The target is riboflavin synthase from a PVC group bacterium, the enzyme that completes riboflavin synthesis. The site spans short helices, strands and loops, and the binder is a 122-residue nanobody.

Target sequence: MFTGIVEETGEIISFAEGAESWRLVIRAERVLSDLGIGDSLACNGCCLTVVEIQGNQLSFDLLDETVRLTSLAGLQPGDLINLERSLAANGRFGGHVVSGHVDATGEILVFEERGKNHYLKIRTPAEFRQYLIYKGSIAIDGMSLTVAEVHDDSLAVWLIPHTLEITNLRNRRAGEIVNLEFDLLAKYVERMLAAKEQ

Starting nanobody: QVQLQESGGGLVQAGDSLRLSCTTSGSTRRIFSIGWFRQAPGEEREFGASIIWDGSTYYADSVKGRFTISRDNAKNTVYLQMNSLKAEDTAVYYCAAGLNRRIRDADAYNYWGQGTQVTVSS

Predicted structure:
């Protein structure tokens, strides 16, 4: 389980298809301090299991399904990737409940400075519209963000400069694809309402 | 290496429909997106549409609602269905394969077909 508070960006070293799975190798710094083989790490909001640590490099094995359903397929060497360790039992809960299971991808439609802050508008799949709540939470590439606008096929958020400095957003632009995880609470409410209609 | 071959271009009248095909071959497992771009004489290549790994589709505003991109994985073929064609749609149409998450920028696409001419007479 994660909170959507990105700790640092890593750098993609390699991403290649092997015989049975895909191998992702990244360079990291801060998250290495208490991370071991078998631990979970959110990588652009996708929960991955560490299978190897070599110096400042972490390796993960990914199933074809994970690659197919996320923007991870488009990662190239040198790309920045948002990293978050799983929540420690005594840790602070700074964002919202983020499972690390990506629901869909979206496209950055608008990303621009407006005054002291930045405006980010994301195209979202229409079938997920019911999970978007004004002033509710969403995870975008693993970043817990507050929904400022809800439209039929998009959402918008406001970003303070600190968020750009510590996340992969410092290198993002309109036309790029990001991972989306909708609020788990909204999914449970939908299931409970569907069961009530039985 | 990825090879792309376009087909289906031709001369049509305004209001007509045309379907372009792009067949991919080679090392296709790392392809993130297949996109259609177009280039009129004297202009830069312009984004038209793309389809990405997860099946999501994206369109330029100038063609949204008129063009539909689709994919047949069994045939390694991506289609561009172009309806309600206008004279300003006249261009050489290129398909391209991209390996990264930048789906609208021609400079981000790694492999290109040779192009097929589409001419729309008014």
């Amino acid at each position: 389980m994660f909170t959507g508070i990105v700790e640092e960006t890593g750098e993609i070293i390699s991403f290649a298809e092997g015989a049975e799975s895909w191998r992702l190798v990244i360079r990291a710094e801060r998250v290495l301090s208490d991370l071991g083989i078998g631990d979970s790490l959110a990588c652009n909001g996708c929960c991955l299991t560490v299978v190897e640590i070599q110096g400042n490099q972490l390796s993960f094995d990914l199933l074809d399904e994970t690659v197919r359903l996320t923007s991870l397929a488009g990662l190239q060497p040198g790309d920045l990737i948002n990293l978050e360790r799983s929540l420690a039992a005594n840790g602070r809960f700074g964002g919202h409940v983020v499972s690390g299971h990506v629901d869909a991808t979206g496209e950055i439609l608008v990303f621009e400075e407006r005054g002291k802050n930045h405006y980010l508008k994301i195209r979202t799949p229409a079938e997920f519209r019911q999970y978007l709540i004004y002033k509710g939470s969403i995870a975008i590439d693993g970043m817990s963000l507050t929904v400022a606008e809800v439209h039929d096929d998009s959402l918008a958020v406001w970003l303070i400069p600190h968020t750009l400095e510590i996340t992969n957003l410092r290198n993002r632009r309109a036309g790029e694809i990001v991972n989306l995880e909708f609020d788990l609470l909204a999914k449970y409410v939908e299931r409970m309402l569907a069961a009530k209609e039985q | 290496q990825v090879q792309l071959q376009e087909s289906g271009g031709g001369l049509v009248q305004a209001g007509d429909s045309l379907r372009l095909s792009c067949t991919t071959s080679g090392s296709t497992r790392r392809i993130f997106s297949i996109g259609w771009f177009r280039q009129a004489p004297g202009e830069e290549r312009e984004f038209g549409a793309s389809i990405i790994w997860d099946g999501s589709t994206y369109y330029a505003d100038s063609v949204k609602g008129r063009f539909t991109i689709s994919r047949d994985n069994a045939k390694n073929t991506v289609y561009l269905q172009m309806n309600s064609l206008k004279a300003e749609d006249t261009a050489v149409y290129y398909c391209a394969a991209g390996l990264n998450r930048r789906i609208r920028d021609a400079d981000a696409y790694n492999y290109w077909g040779q192009g097929t001419q589409v001419t729309v007479s008014s």

All structures and outcomes here are computed predictions, untested by experiment. Numbering runs sequentially along each chain, without an antibody scheme. Each design makes one change to the parent, meaning the best nanobody so far.

The first design is S56D in CDR2, where the serine only grazes target T105. In summary, S56D is a predicted setback. The model cannot place the variant with confidence, and so faint an original contact does little to explain why.

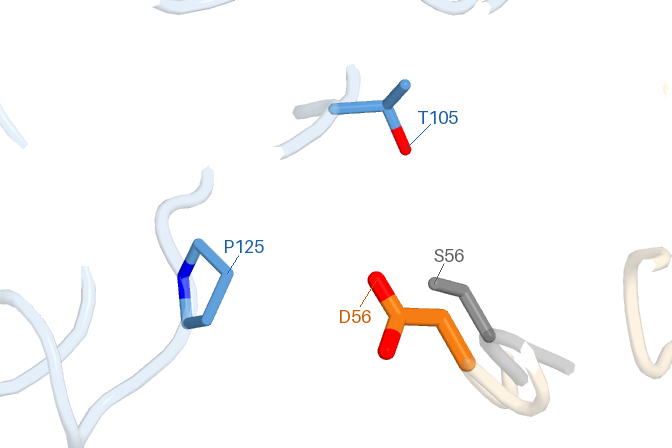
S56D near target T105 and P125, with the old side chain gray, the new one orange and target residues blue. In every panel, a dashed line is a polar contact in that particular model; the text counts only contacts that most of the models share.

Y58K replaces a CDR2 tyrosine that rests against target E107, R123 and I177. Adding it should make binding much weaker. No reliable pose emerges. Lysine could in principle pair with target E107, but it probably cannot replace the broad packing surface of the ring.

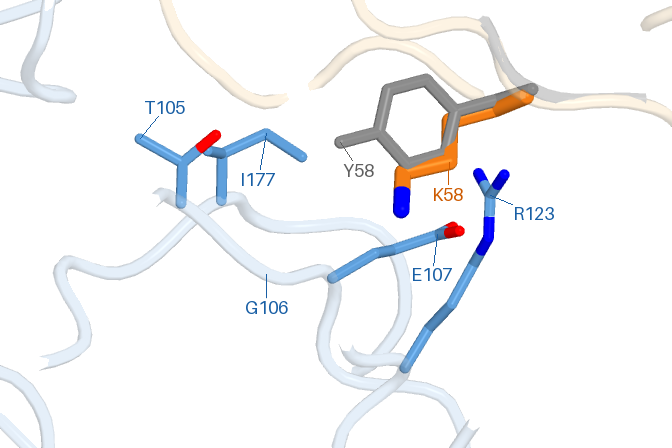
Y58K laid onto the parent's pose, with target E107, R123 and I177.

F32I changes a CDR1 phenylalanine that lies against target S71, A73, G74 and I177. Here predicted binding suffers badly, and the docking becomes uncertain. A flat ring can lie close over such small helix residues, which the shorter, branched isoleucine probably cannot do.

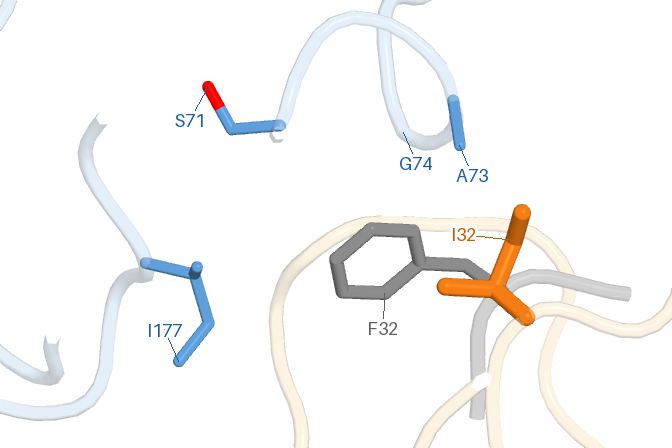
F32I with target S71, A73, G74 and I177.

Next is R104T in CDR3, where the arginine forms a salt bridge with target E107. Modelled binding worsens. There is no dependable complex to inspect, but threonine is short and neutral, so loss of the charge pair is the likely cost.

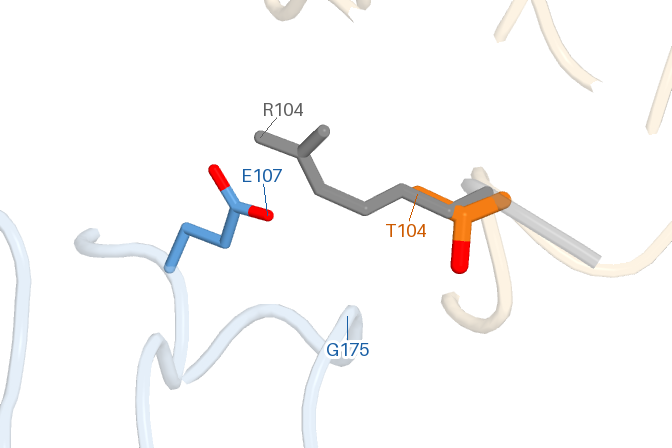
R104T with target E107 and G175.

I103T alters a CDR3 isoleucine that touches target I177 and shares a backbone hydrogen bond with target G175. From what the model says, it likely diminishes binding. The pose is unresolved, though a smaller, more polar side chain would plausibly cover target I177 less well.

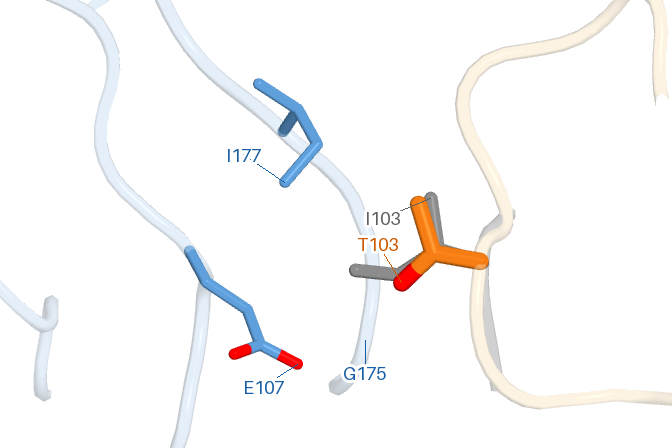
I103T with target E107, G175 and I177.

I103V shortens the same isoleucine, beside target G175 and I177, while keeping it nonpolar. This weakens predicted binding, again without a trustworthy pose. Valine is only one carbon smaller, which suggests that reach matters here as well as hydrophobicity.

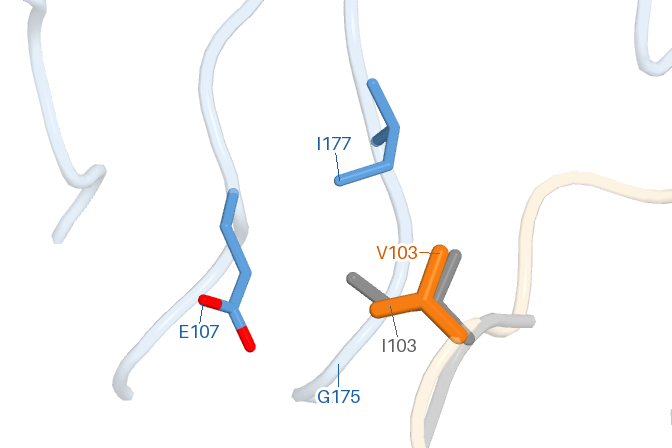
I103V with target E107, G175 and I177.

Y58E puts an acid in place of the tyrosine lying across target E107, R123 and I177. The computed verdict is a large setback, with no settled placement. Since both charges fare poorly, the missing ring looks like the common cause.

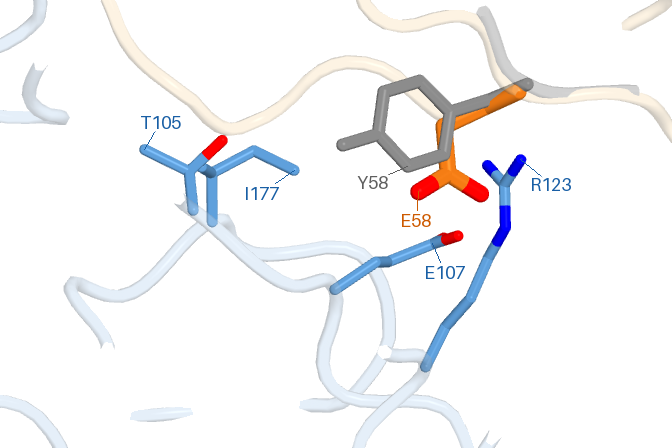
Y58E laid onto the parent's pose, with target E107, R123 and I177.

Y109F removes the hydroxyl from a CDR3 tyrosine that has no lasting contact with the target. Adding it should make modelled binding tighter. The phenylalanine also stays off the interface, but binder R104 now packs against its salt bridge partner, target E107. An indirect effect on loop shape is possible, though the contacts do not establish one. Y109F is carried forward.

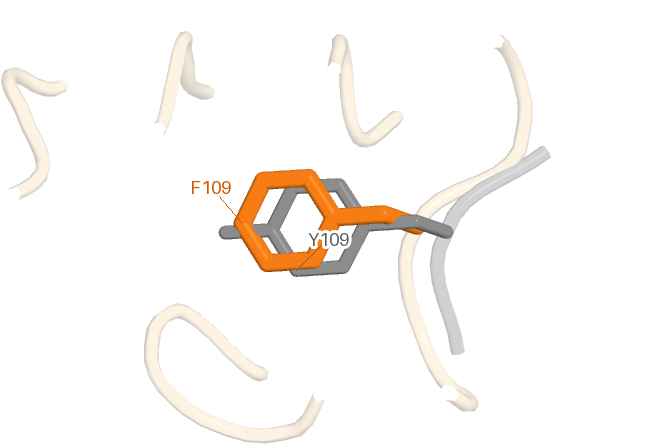
Y109F, with no target residue close enough to draw.

W53P replaces a CDR2 tryptophan that, in this parent, touches target W22, V67, R68 and A73. Predicted binding improves greatly. Proline keeps only the contact with target R68, so added packing does not explain the gain. It may stiffen CDR2 in a useful shape, or the bulky indole may have been an awkward fit. W53P joins Y109F in the parent.

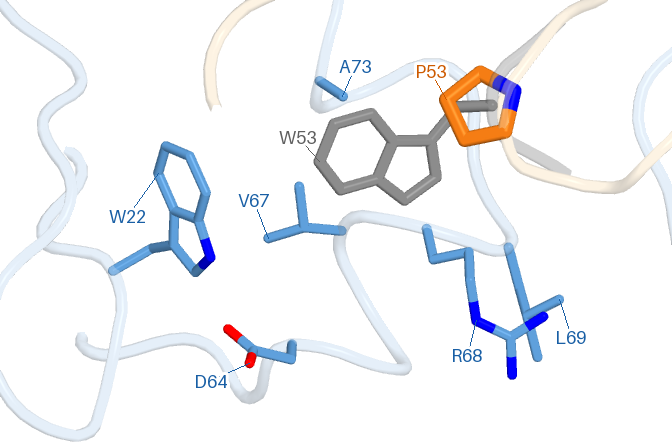
W53P with target W22, V67, R68 and A73.

I103T is now made on the W53P/Y109F parent, whose isoleucine still meets target G175 and I177. The consequence is much worse computed binding. Threonine keeps touching target I177, but the backbone bond to target G175 is gone. The isoleucine side chain may therefore help hold its own backbone in position.

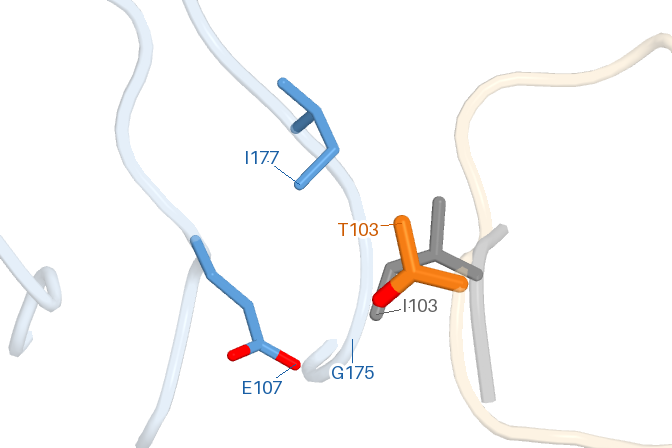
I103T with target E107, G175 and I177.

I52V trims a CDR2 isoleucine that also leans on target I177. According to the model, it likely diminishes binding sharply. Valine makes no consistent target contact, apparently because it is just too short to reach.

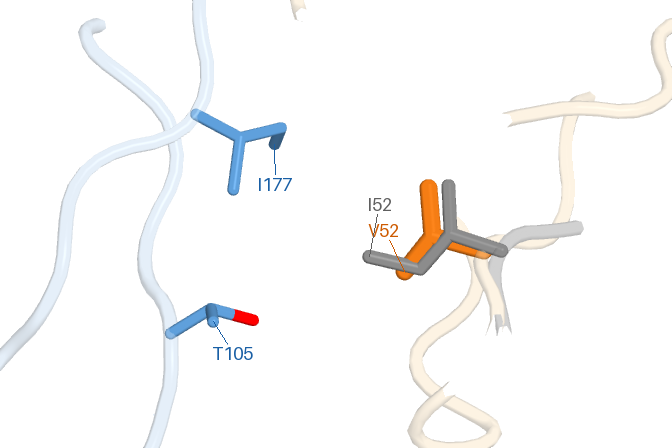
I52V with target T105 and I177.

I103P swaps in proline for the isoleucine that bonds to target G175 and covers target I177. It weakens predicted binding. The contact with target I177 survives and the hydrogen bond does not, consistent with proline having no backbone NH to donate.

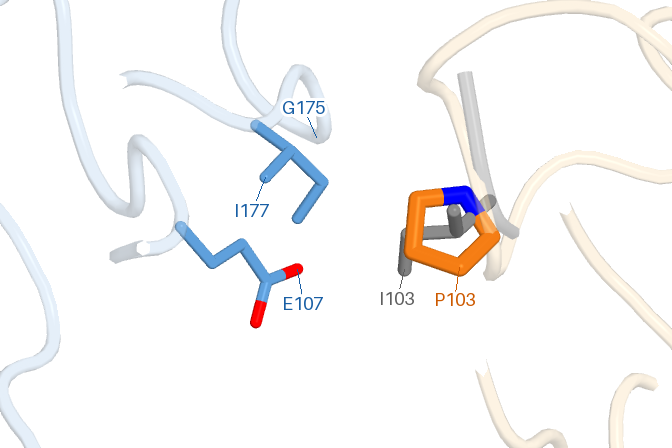
I103P with target E107, G175 and I177.

I103D brings a negative charge to that same position by target G175 and I177. In short, it is a major predicted setback, and the model finds no convincing pose. A carboxylate is probably ill suited to nonpolar packing, especially with target E107 nearby.

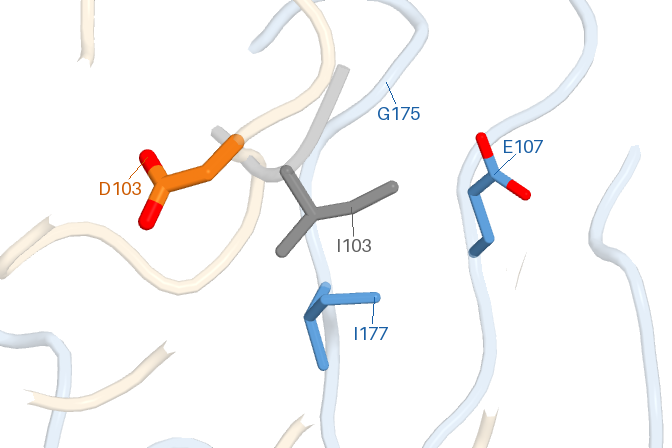
I103D laid onto the parent's pose, with target E107, G175 and I177.

R101L changes a CDR3 arginine that contacts target S71 and G74 and shares a backbone hydrogen bond with target I177. It also forms a salt bridge with target D79 while sitting near the like charge of target R172. With leucine, binding is expected to be tighter. The salt bridge and the repulsion both go, the other contacts remain, and leucine adds packing against target E176 and a backbone bond to target G74. This spot seems to suit a nonpolar side chain better than a positive one. R101L is kept.

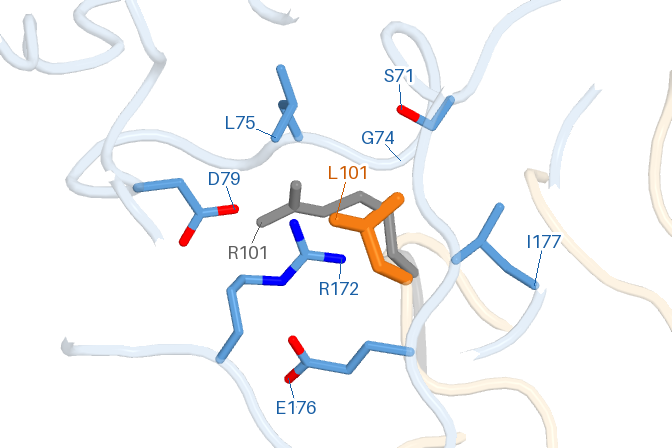
R101L with target S71, G74, D79, R172, E176 and I177.

Y58E is made on the W53P/R101L/Y109F parent, where the tyrosine still spans target E107, R123 and I177. Predicted binding suffers heavily. Glutamate forms a salt bridge with target R123, but it sits against the like charge of target E107 and leaves target I177. Elsewhere, binder K64 pairs with target D153 while approaching the positive target R123, and binder I103 touches target E107. Binder R30 and T57 lose their hydrogen bonds to target F15 and R123 respectively, and binder R29 comes off target W22. The new charge pairs apparently cannot make up for the lost ring and the shifted interface.

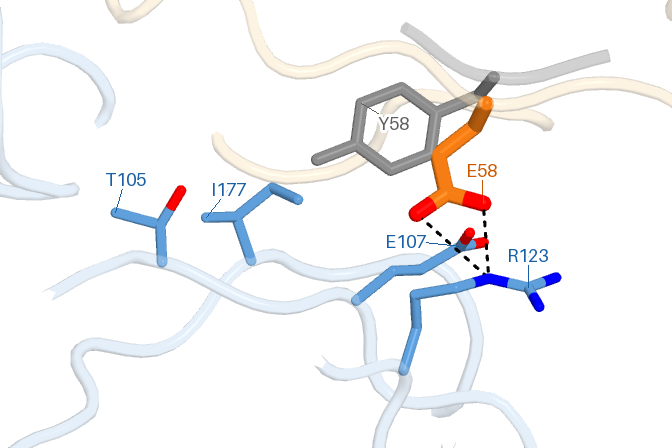
Y58E with target T105, E107, R123 and I177.

The best design overall is W53P/R101L/Y109F, which has a confidently modelled interface and is predicted to bind far better than the start.

Final nanobody: QVQLQESGGGLVQAGDSLRLSCTTSGSTRRIFSIGWFRQAPGEEREFGASIIPDGSTYYADSVKGRFTISRDNAKNTVYLQMNSLKAEDTAVYYCAAGLNLRIRDADAFNYWGQGTQVTVSS

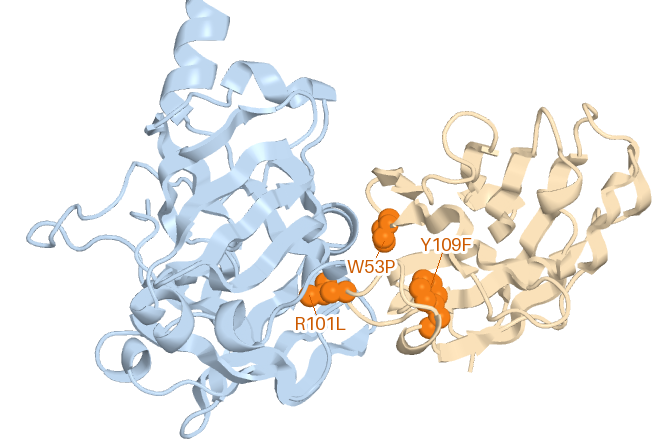
The final complex, with the target pale blue, the binder pale orange and the changed side chains as orange spheres.

The predictions favor a binder that surrounds target I177 with full-sized hydrophobic side chains: aromatic rings at binder positions 32 and 58, and isoleucines at 52 and 103. They also favor leucine at binder 101, with CDR3 backbone bonds to target G74, G175 and I177, and arginine at binder 104 facing target E107. Proline at binder 53 and phenylalanine at 109 are preferred, perhaps for loop shape. Binder R29 pairs with target E17 and D64, and binder R30 bonds to the target backbone, although neither arginine is varied here.

The changes to avoid, on these predictions, are shortening either isoleucine, putting a polar residue or proline at binder 103, replacing the ring at 32 with isoleucine or the ring at 58 with a charge, adding an acid at 56, and giving up the arginine at 104.